The surface covered by the binder was a mostly helical patch, mixing nonpolar, polar and charged side chains, on an HPt domain-containing protein from an unclassified Limnobacter.

Target sequence: MDLSNLSTEIDLETTLDRLCGDPALLLEILDMFLDEFLSEHDSLVSRVQAGDYAGVASKAHYFKGAAQNLGLERFHPGVKQLEQAAKEGDASSCIHTLDSLHDVARYILALRKSMQAA

Starting binder sequence: DEEEDEEEREESLRRLEMWIDLFRRIYRKLANEKENRKFNRKILKLILKRIKRELKENDGLSEKDKEEFEEEVEELEEMLEELEEEDEEEDQ

Predicted starting complex, target first:
Amino acid sequence: MDLSNLSTEIDLETTLDRLCGDPALLLEILDMFLDEFLSEHDSLVSRVQAGDYAGVASKAHYFKGAAQNLGLERFHPGVKQLEQAAKEGDASSCIHTLDSLHDVARYILALRKSMQAA
Amino acid sequence: DEEEDEEEREESLRRLEMWIDLFRRIYRKLANEKENRKFNRKILKLILKRIKRELKENDGLSEKDKEEFEEEVEELEEMLEELEEEDEEEDQ
Repeated sequence: MDLSNLSTEIDLETTLDRLCGDPALLLEILDMFLDEFLSEHDSLVSRVQAGDYAGVASKAHYFKGAAQNLGLERFHPGVKQLEQAAKEGDASSCIHTLDSLHDVARYILALRKSMQAA
Repeated sequence: DEEEDEEEREESLRRLEMWIDLFRRIYRKLANEKENRKFNRKILKLILKRIKRELKENDGLSEKDKEEFEEEVEELEEMLEELEEEDEEEDQ
């Protein structure tokens, strides 16, 4: 199984080592992560708009841990930024960061779908 | 043909053993990390689901093989149940 398309988004060496070199398991965990984040995105935007920064920070913390386990090299720093912006109550930064994370998640999802289309 | 069947059986046993070993490693390494406990529990559920699917779908395994892995699956389920209880106690 060739994961090279994901190398710009995932630290493949470290993540595969953590998962005992099982690329199919990595992809299954990645799919779970993408599904969860994409399903939560609109809710997170709504929470920022409602001033629920504690809720946003809590979810960012959860996704930060998940992104770290998957070695998501763009997503992880972005979700750290989201957590910090939420703790500061900076709505503009939260929305900008959520928009960027959404784009990253959708890009990774597109890569995943192209791998499945053969 | 007999060689091909035995090769498929040996590969299936390797996959099962690999996934069980991975489950136990993640349990030991990641079960104690507070930041990741809920996500790690979901990873363990995914691994267990793969093991169960392989046991159900793999006609090449002997009944003795299947019985041995089913006993191990029960043990893994108990380990996962313990993590779920700990997460519930820590939620405030």

All structures and effects on binding described here were computed, not measured. In the starting model, the binder's second helix lay across target Leu25, Ile29, Met32 and Tyr62. Its first helix met the target loop containing Leu19, Cys20 and Asp22, and its connecting loop reached target His61 and Gly65. Each variant was made from, and compared with, the current lead, initially the starting design.

The mutation R50M replaced a second-helix arginine that rested on target Leu25 and formed a salt bridge with Glu28. It was predicted to be deleterious. No reliable pose emerged, perhaps because methionine offered too little to offset the lost charge pair in this background.

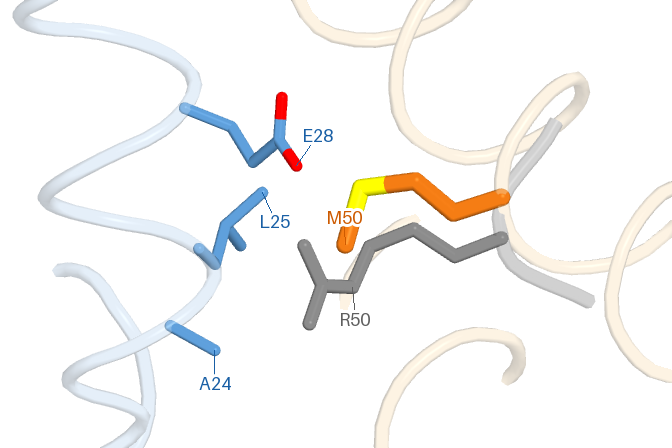
R50M beside target Ala24, Leu25 and Glu28, with the old side chain gray, the new one orange and target residues blue. Only one of the repeated predictions is pictured each time, with dashes for its possible hydrogen bonds; the discussion ignores those that don't recur across predictions.

In W19F/N36K/F39A, the original Trp19 hydrogen-bonded to target Asp22, Asn36 lay against target Gly65, and Phe39 contacted target Ile29, Met32, Tyr62 and Ala66. The modelled interaction got weaker. The binder adopted another pose, with Phe19 on target Met32, Lys36 paired with target Asp17, and Ala39 on target Arg18. Removing the ring at 39 may have unseated it, although no mutation was isolated.

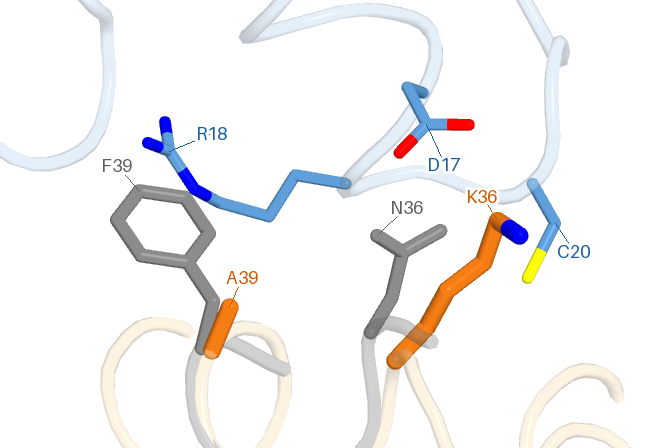
F39A and N36K with target Asp17, Arg18 and Cys20, the old binder overlaid on the new pose.

R50I put a branched side chain in place of the arginine that contacted target Leu25 and Glu28. This was expected to hurt binding. The binder's placement became uncertain, suggesting that isoleucine, like methionine, was a poor substitute here.

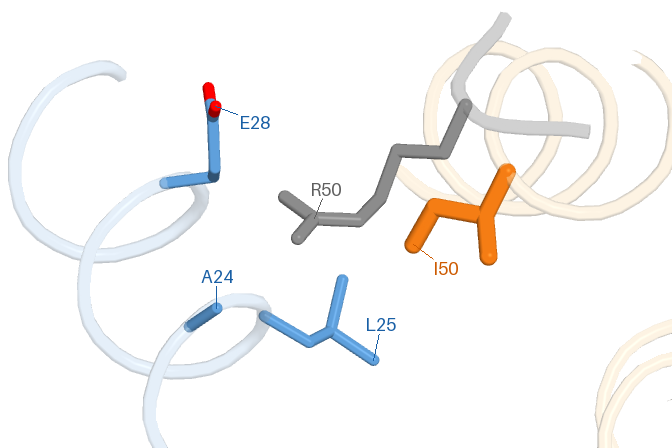
R50I with target Ala24, Leu25 and Glu28.

L46E altered a second-helix leucine lying against target Glu28 and Met32. The result was a large predicted loss, with no dependable pose. A carboxylate here would probably be partly buried and repelled by Glu28.

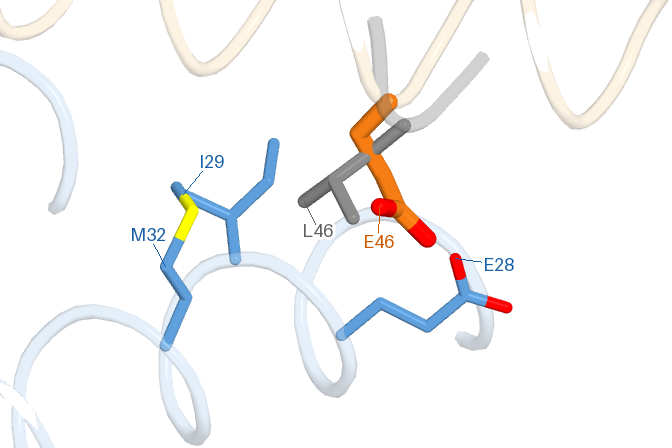
L46E with target Glu28, Ile29 and Met32.

K49R exchanged a second-helix lysine that had no consistent contact with the target. It was predicted to be beneficial, and the variant became the current lead. Arg49 had no consistent contact either, so the contacts did not explain the gain.

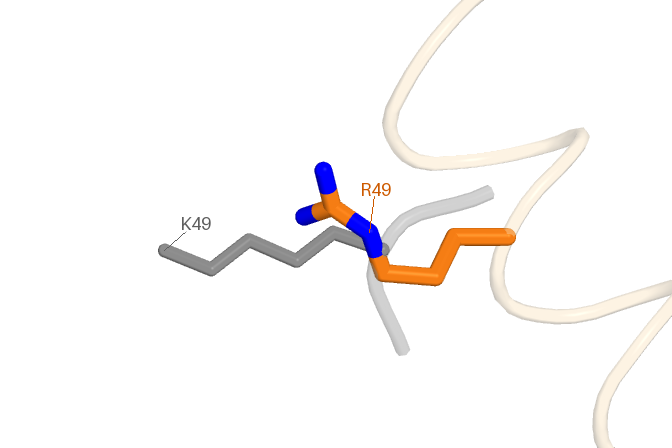
K49R, with no target residue near enough to be drawn.

M18V/L22Q/F39T changed first-helix Met18 and Leu22, which both touched target Cys20, the leucine also reaching Leu19. It also removed the Phe39 ring from among target Ile29, Met32, Phe33, Tyr62 and Ala66. The combination was predicted to diminish binding sharply. No credible pose was found, plausibly because both helices lost nonpolar surface at once.

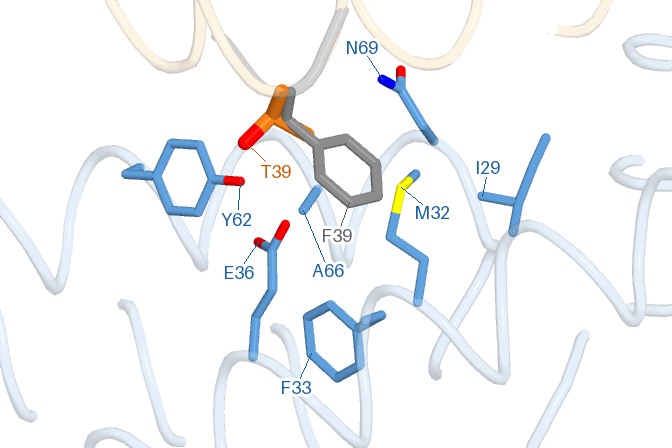
F39T with target Ile29, Met32, Phe33, Glu36, Tyr62, Ala66 and Asn69, the variant overlaid on the earlier pose.

F39Y added a hydroxyl to the ring seated in that same target pocket. A predicted loss followed. The pose changed, leaving Tyr39 against target Arg18, Leu19 and Asn69, with a hydrogen bond to the Asn69 backbone. The largely nonpolar pocket may have accommodated the hydroxyl poorly.

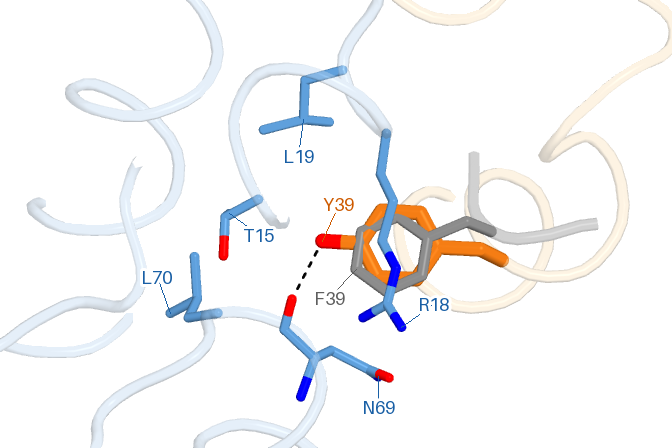
F39Y with target Thr15, Arg18, Leu19, Asn69 and Leu70, the old binder overlaid on the new pose.

N36L replaced the loop asparagine that sat against target Gly65. The modelled interaction got much weaker, and the binder could not be placed reliably. The contacts offered no clear reason, and the effect may have been particular to this background.

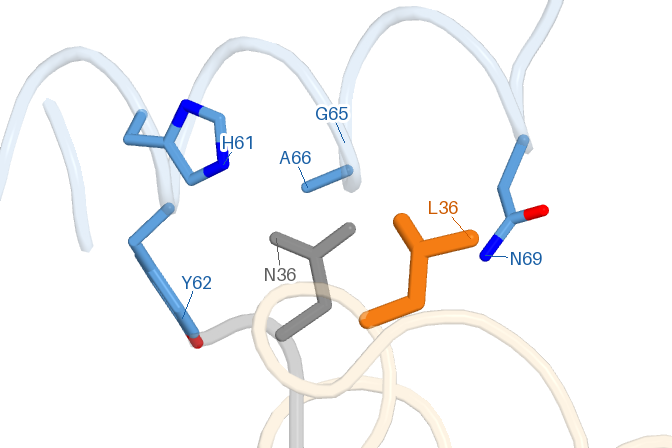
N36L with target His61, Tyr62, Gly65, Ala66 and Asn69.

W19Y/F39W/L46I changed the Phe39 in the target pocket along with Trp19 and Leu46, which in the current lead touched target Cys20 and Leu25, respectively. It was predicted to boost binding and was carried forward. Trp39 kept the pocket contacts, extended to target Leu70 and hydrogen-bonded to Asn69. Tyr19 hydrogen-bonded to target Asp22, and Ile46 lay on target Glu28, Ile29 and Met32. Elsewhere, binder Arg49 gained a salt bridge with Glu28, while binder Lys29 and Asn40 lost hydrogen bonds to Asn69. The indole probably suited the pocket by combining bulk with a hydrogen-bond donor, but its contribution was not isolated.

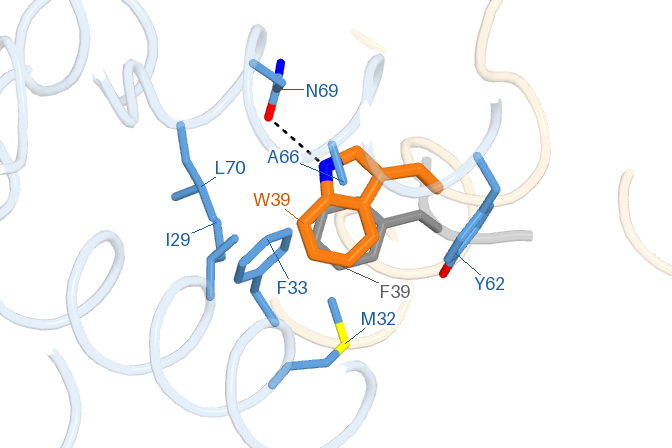
F39W with target Ile29, Met32, Phe33, Tyr62, Ala66, Asn69 and Leu70.

Y19F/I46V/R49E concerned the Tyr19 hydrogen bond to target Asp22, the Ile46 contacts with target Glu28, Ile29 and Met32, and the Arg49 salt bridge to Glu28. It was predicted to be neutral, and the current lead was retained. Phe19 rested on target Asp22 and Leu25, Val46 no longer reached Ile29, and Glu49 made no lasting contact. Binder Arg50 left target Ala24 and Leu25 and paired with Asp22, which may have compensated.

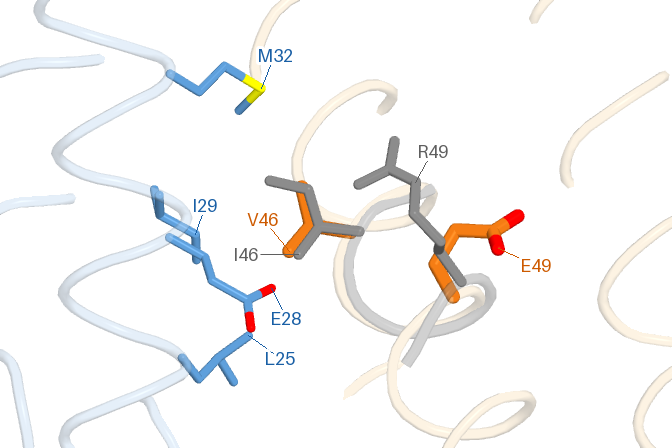
I46V and R49E with target Leu25, Glu28, Ile29 and Met32.

M18N/I46A shortened Met18, which touched target Cys20, and Ile46, which covered target Glu28, Ile29 and Met32. The pair was expected to hurt binding. Asn18 only grazed Cys20, Ala46 scarcely reached target Leu25 and Glu28, and Trp39 lost target Leu70. Looser nonpolar packing at either mutated site was a likely cause.

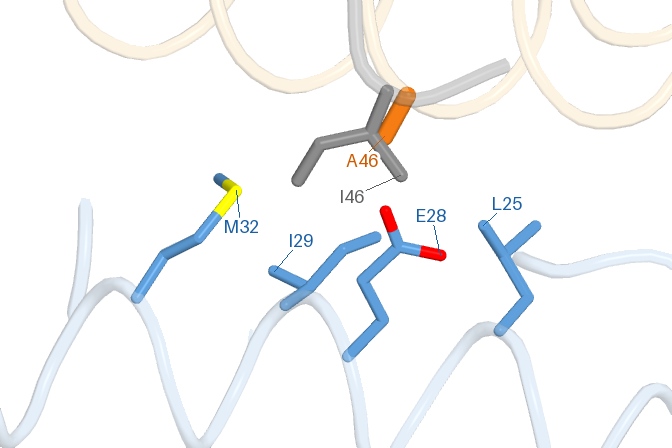
I46A with target Leu25, Glu28, Ile29 and Met32.

Y19R/N36H/W39L replaced the tyrosine bonded to target Asp22, the asparagine on target Gly65 and the tryptophan in the pocket. It was predicted to be strongly deleterious. Arg19 formed a salt bridge with Asp22 and His36 touched target His61 and Gly65, but Leu39 reached only target Tyr62, Gly65 and Ala66. The loss of packing against target Ile29, Met32 and Phe33 probably outweighed the new contacts.

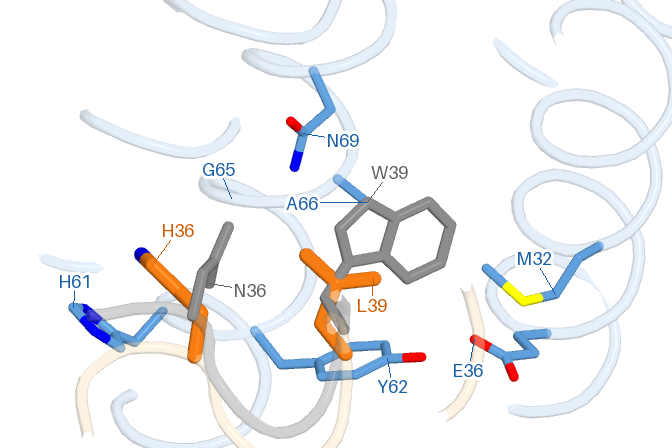
W39L and N36H with target Met32, Glu36, His61, Tyr62, Gly65, Ala66 and Asn69.

In M18K/I47A, the outgoing methionine touched target Cys20 and the second-helix isoleucine touched target Leu25. The modelled interaction weakened. Lys18 still met Cys20, but Ala47 lost Leu25, and binder Asn36, Trp39 and Ile46 each gave up some packing. A gap over Leu25 may have loosened the helix, though the lysine could also have contributed.

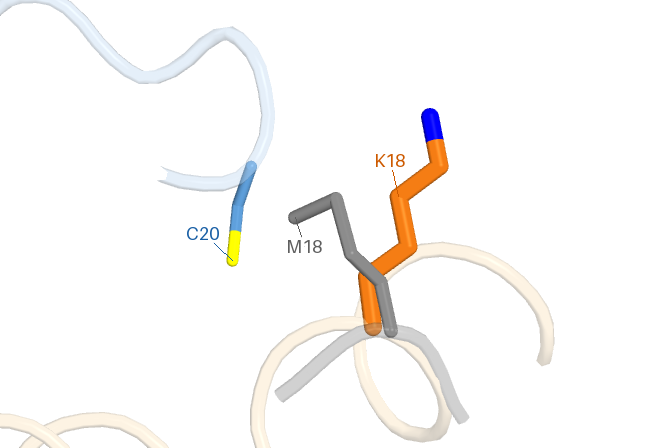
M18K with target Cys20, the old binder overlaid on the new pose.

L30V/N36L/R50F involved first-helix Leu30, which had no regular target contact, Asn36 on target Gly65, and Arg50. That arginine touched target Ala24 and Leu25, hydrogen-bonded to the Ala24 backbone and paired with Glu28. Predicted binding was essentially unchanged, so the variant was not adopted. Val30 stayed clear of the target, Leu36 rested on Gly65, and Phe50 covered Ala24, Leu25 and Glu28. Leucine at 36 and loss of the arginine were thus tolerated here, possibly because Trp39 now steadied the pose.

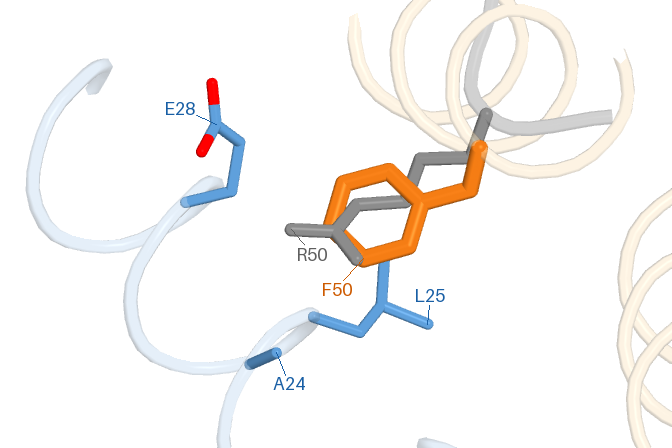
R50F with target Ala24, Leu25 and Glu28.

L22A/K42Q/I46V changed Leu22, on target Leu19 and Cys20, and Ile46, on target Glu28, Ile29 and Met32. It also replaced second-helix Lys42, which lay on target Met32, hydrogen-bonded to Tyr62 and paired with Glu36. A steep predicted loss resulted. Ala22 hardly reached Cys20, Val46 lost Ile29, and Gln42 kept its partners but traded the salt bridge for a hydrogen bond. Because Val46 had appeared in a neutral variant, the changes at 22 and 42 were the likelier causes.

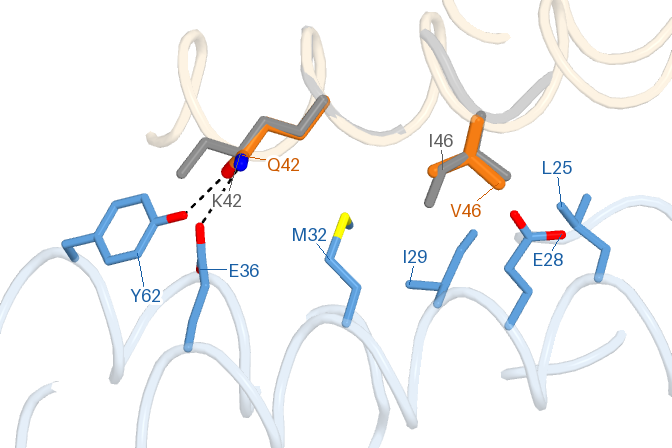
I46V and K42Q with target Leu25, Glu28, Ile29, Met32, Glu36 and Tyr62.

R50F/E68R replaced the arginine contacting target Ala24, Leu25 and Glu28, together with a third-helix glutamate that made no stable target contact. It was expected to help binding and became the current lead. Phe50 lay across the same target residues, Arg68 stayed off the interface, and Trp39 lost target Leu70. The broad ring may have covered this patch well, or the added positive charge may have suited the acidic target, but the two effects were not separated.

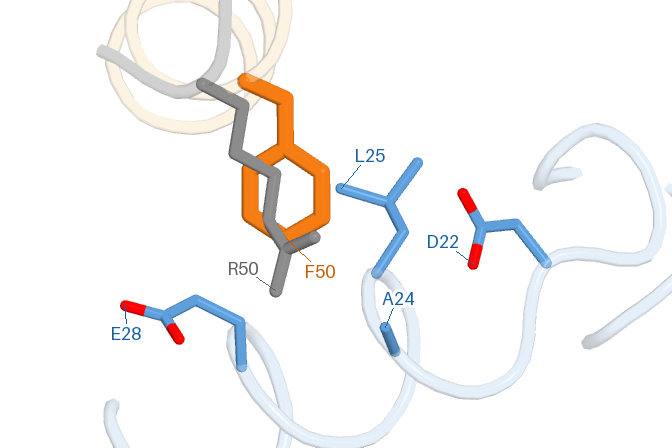
R50F with target Asp22, Ala24, Leu25 and Glu28.

This design, W19Y/F39W/L46I/K49R/R50F/E68R relative to the start, was the best overall. It had a confidently modelled interface and a large predicted gain over the starting binder.

Final binder sequence: DEEEDEEEREESLRRLEMYIDLFRRIYRKLANEKENRKWNRKILKIILRFIKRELKENDGLSEKDKERFEEEVEELEEMLEELEEEDEEEDQ

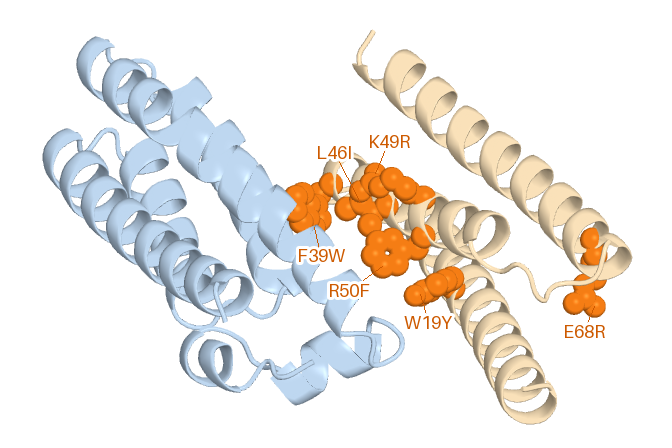
The final complex, with the target pale blue, the binder pale orange and side chains differing from the start as orange spheres.

Overall, the predictions favored a large aromatic residue at binder position 39, with tryptophan filling the pocket around target Ile29, Met32, Phe33, Tyr62 and Ala66 and bonding to Asn69. The best models continued this nonpolar face along target Met32, Ile29 and Leu25 with isoleucines at 43, 46 and 47, although 43 was never varied. They also kept binder Met18 and Leu22 against target Cys20, and an aromatic residue at 19 near target Asp22. At the acidic rim, they paired binder Lys42 with target Glu36 and Arg49 with target Glu28, though the latter pair appeared dispensable. Phenylalanine suited position 50 in the Trp39 background, and asparagine was the safest choice at 36.

The predictions disfavored tyrosine at 39, glutamate at 46 and, in the starting background, methionine or isoleucine at 50. They also disfavored combinations that put small or aliphatic residues at 39, trimmed 22, 46 or 47 to alanine, made 18 polar or removed the charge at 42.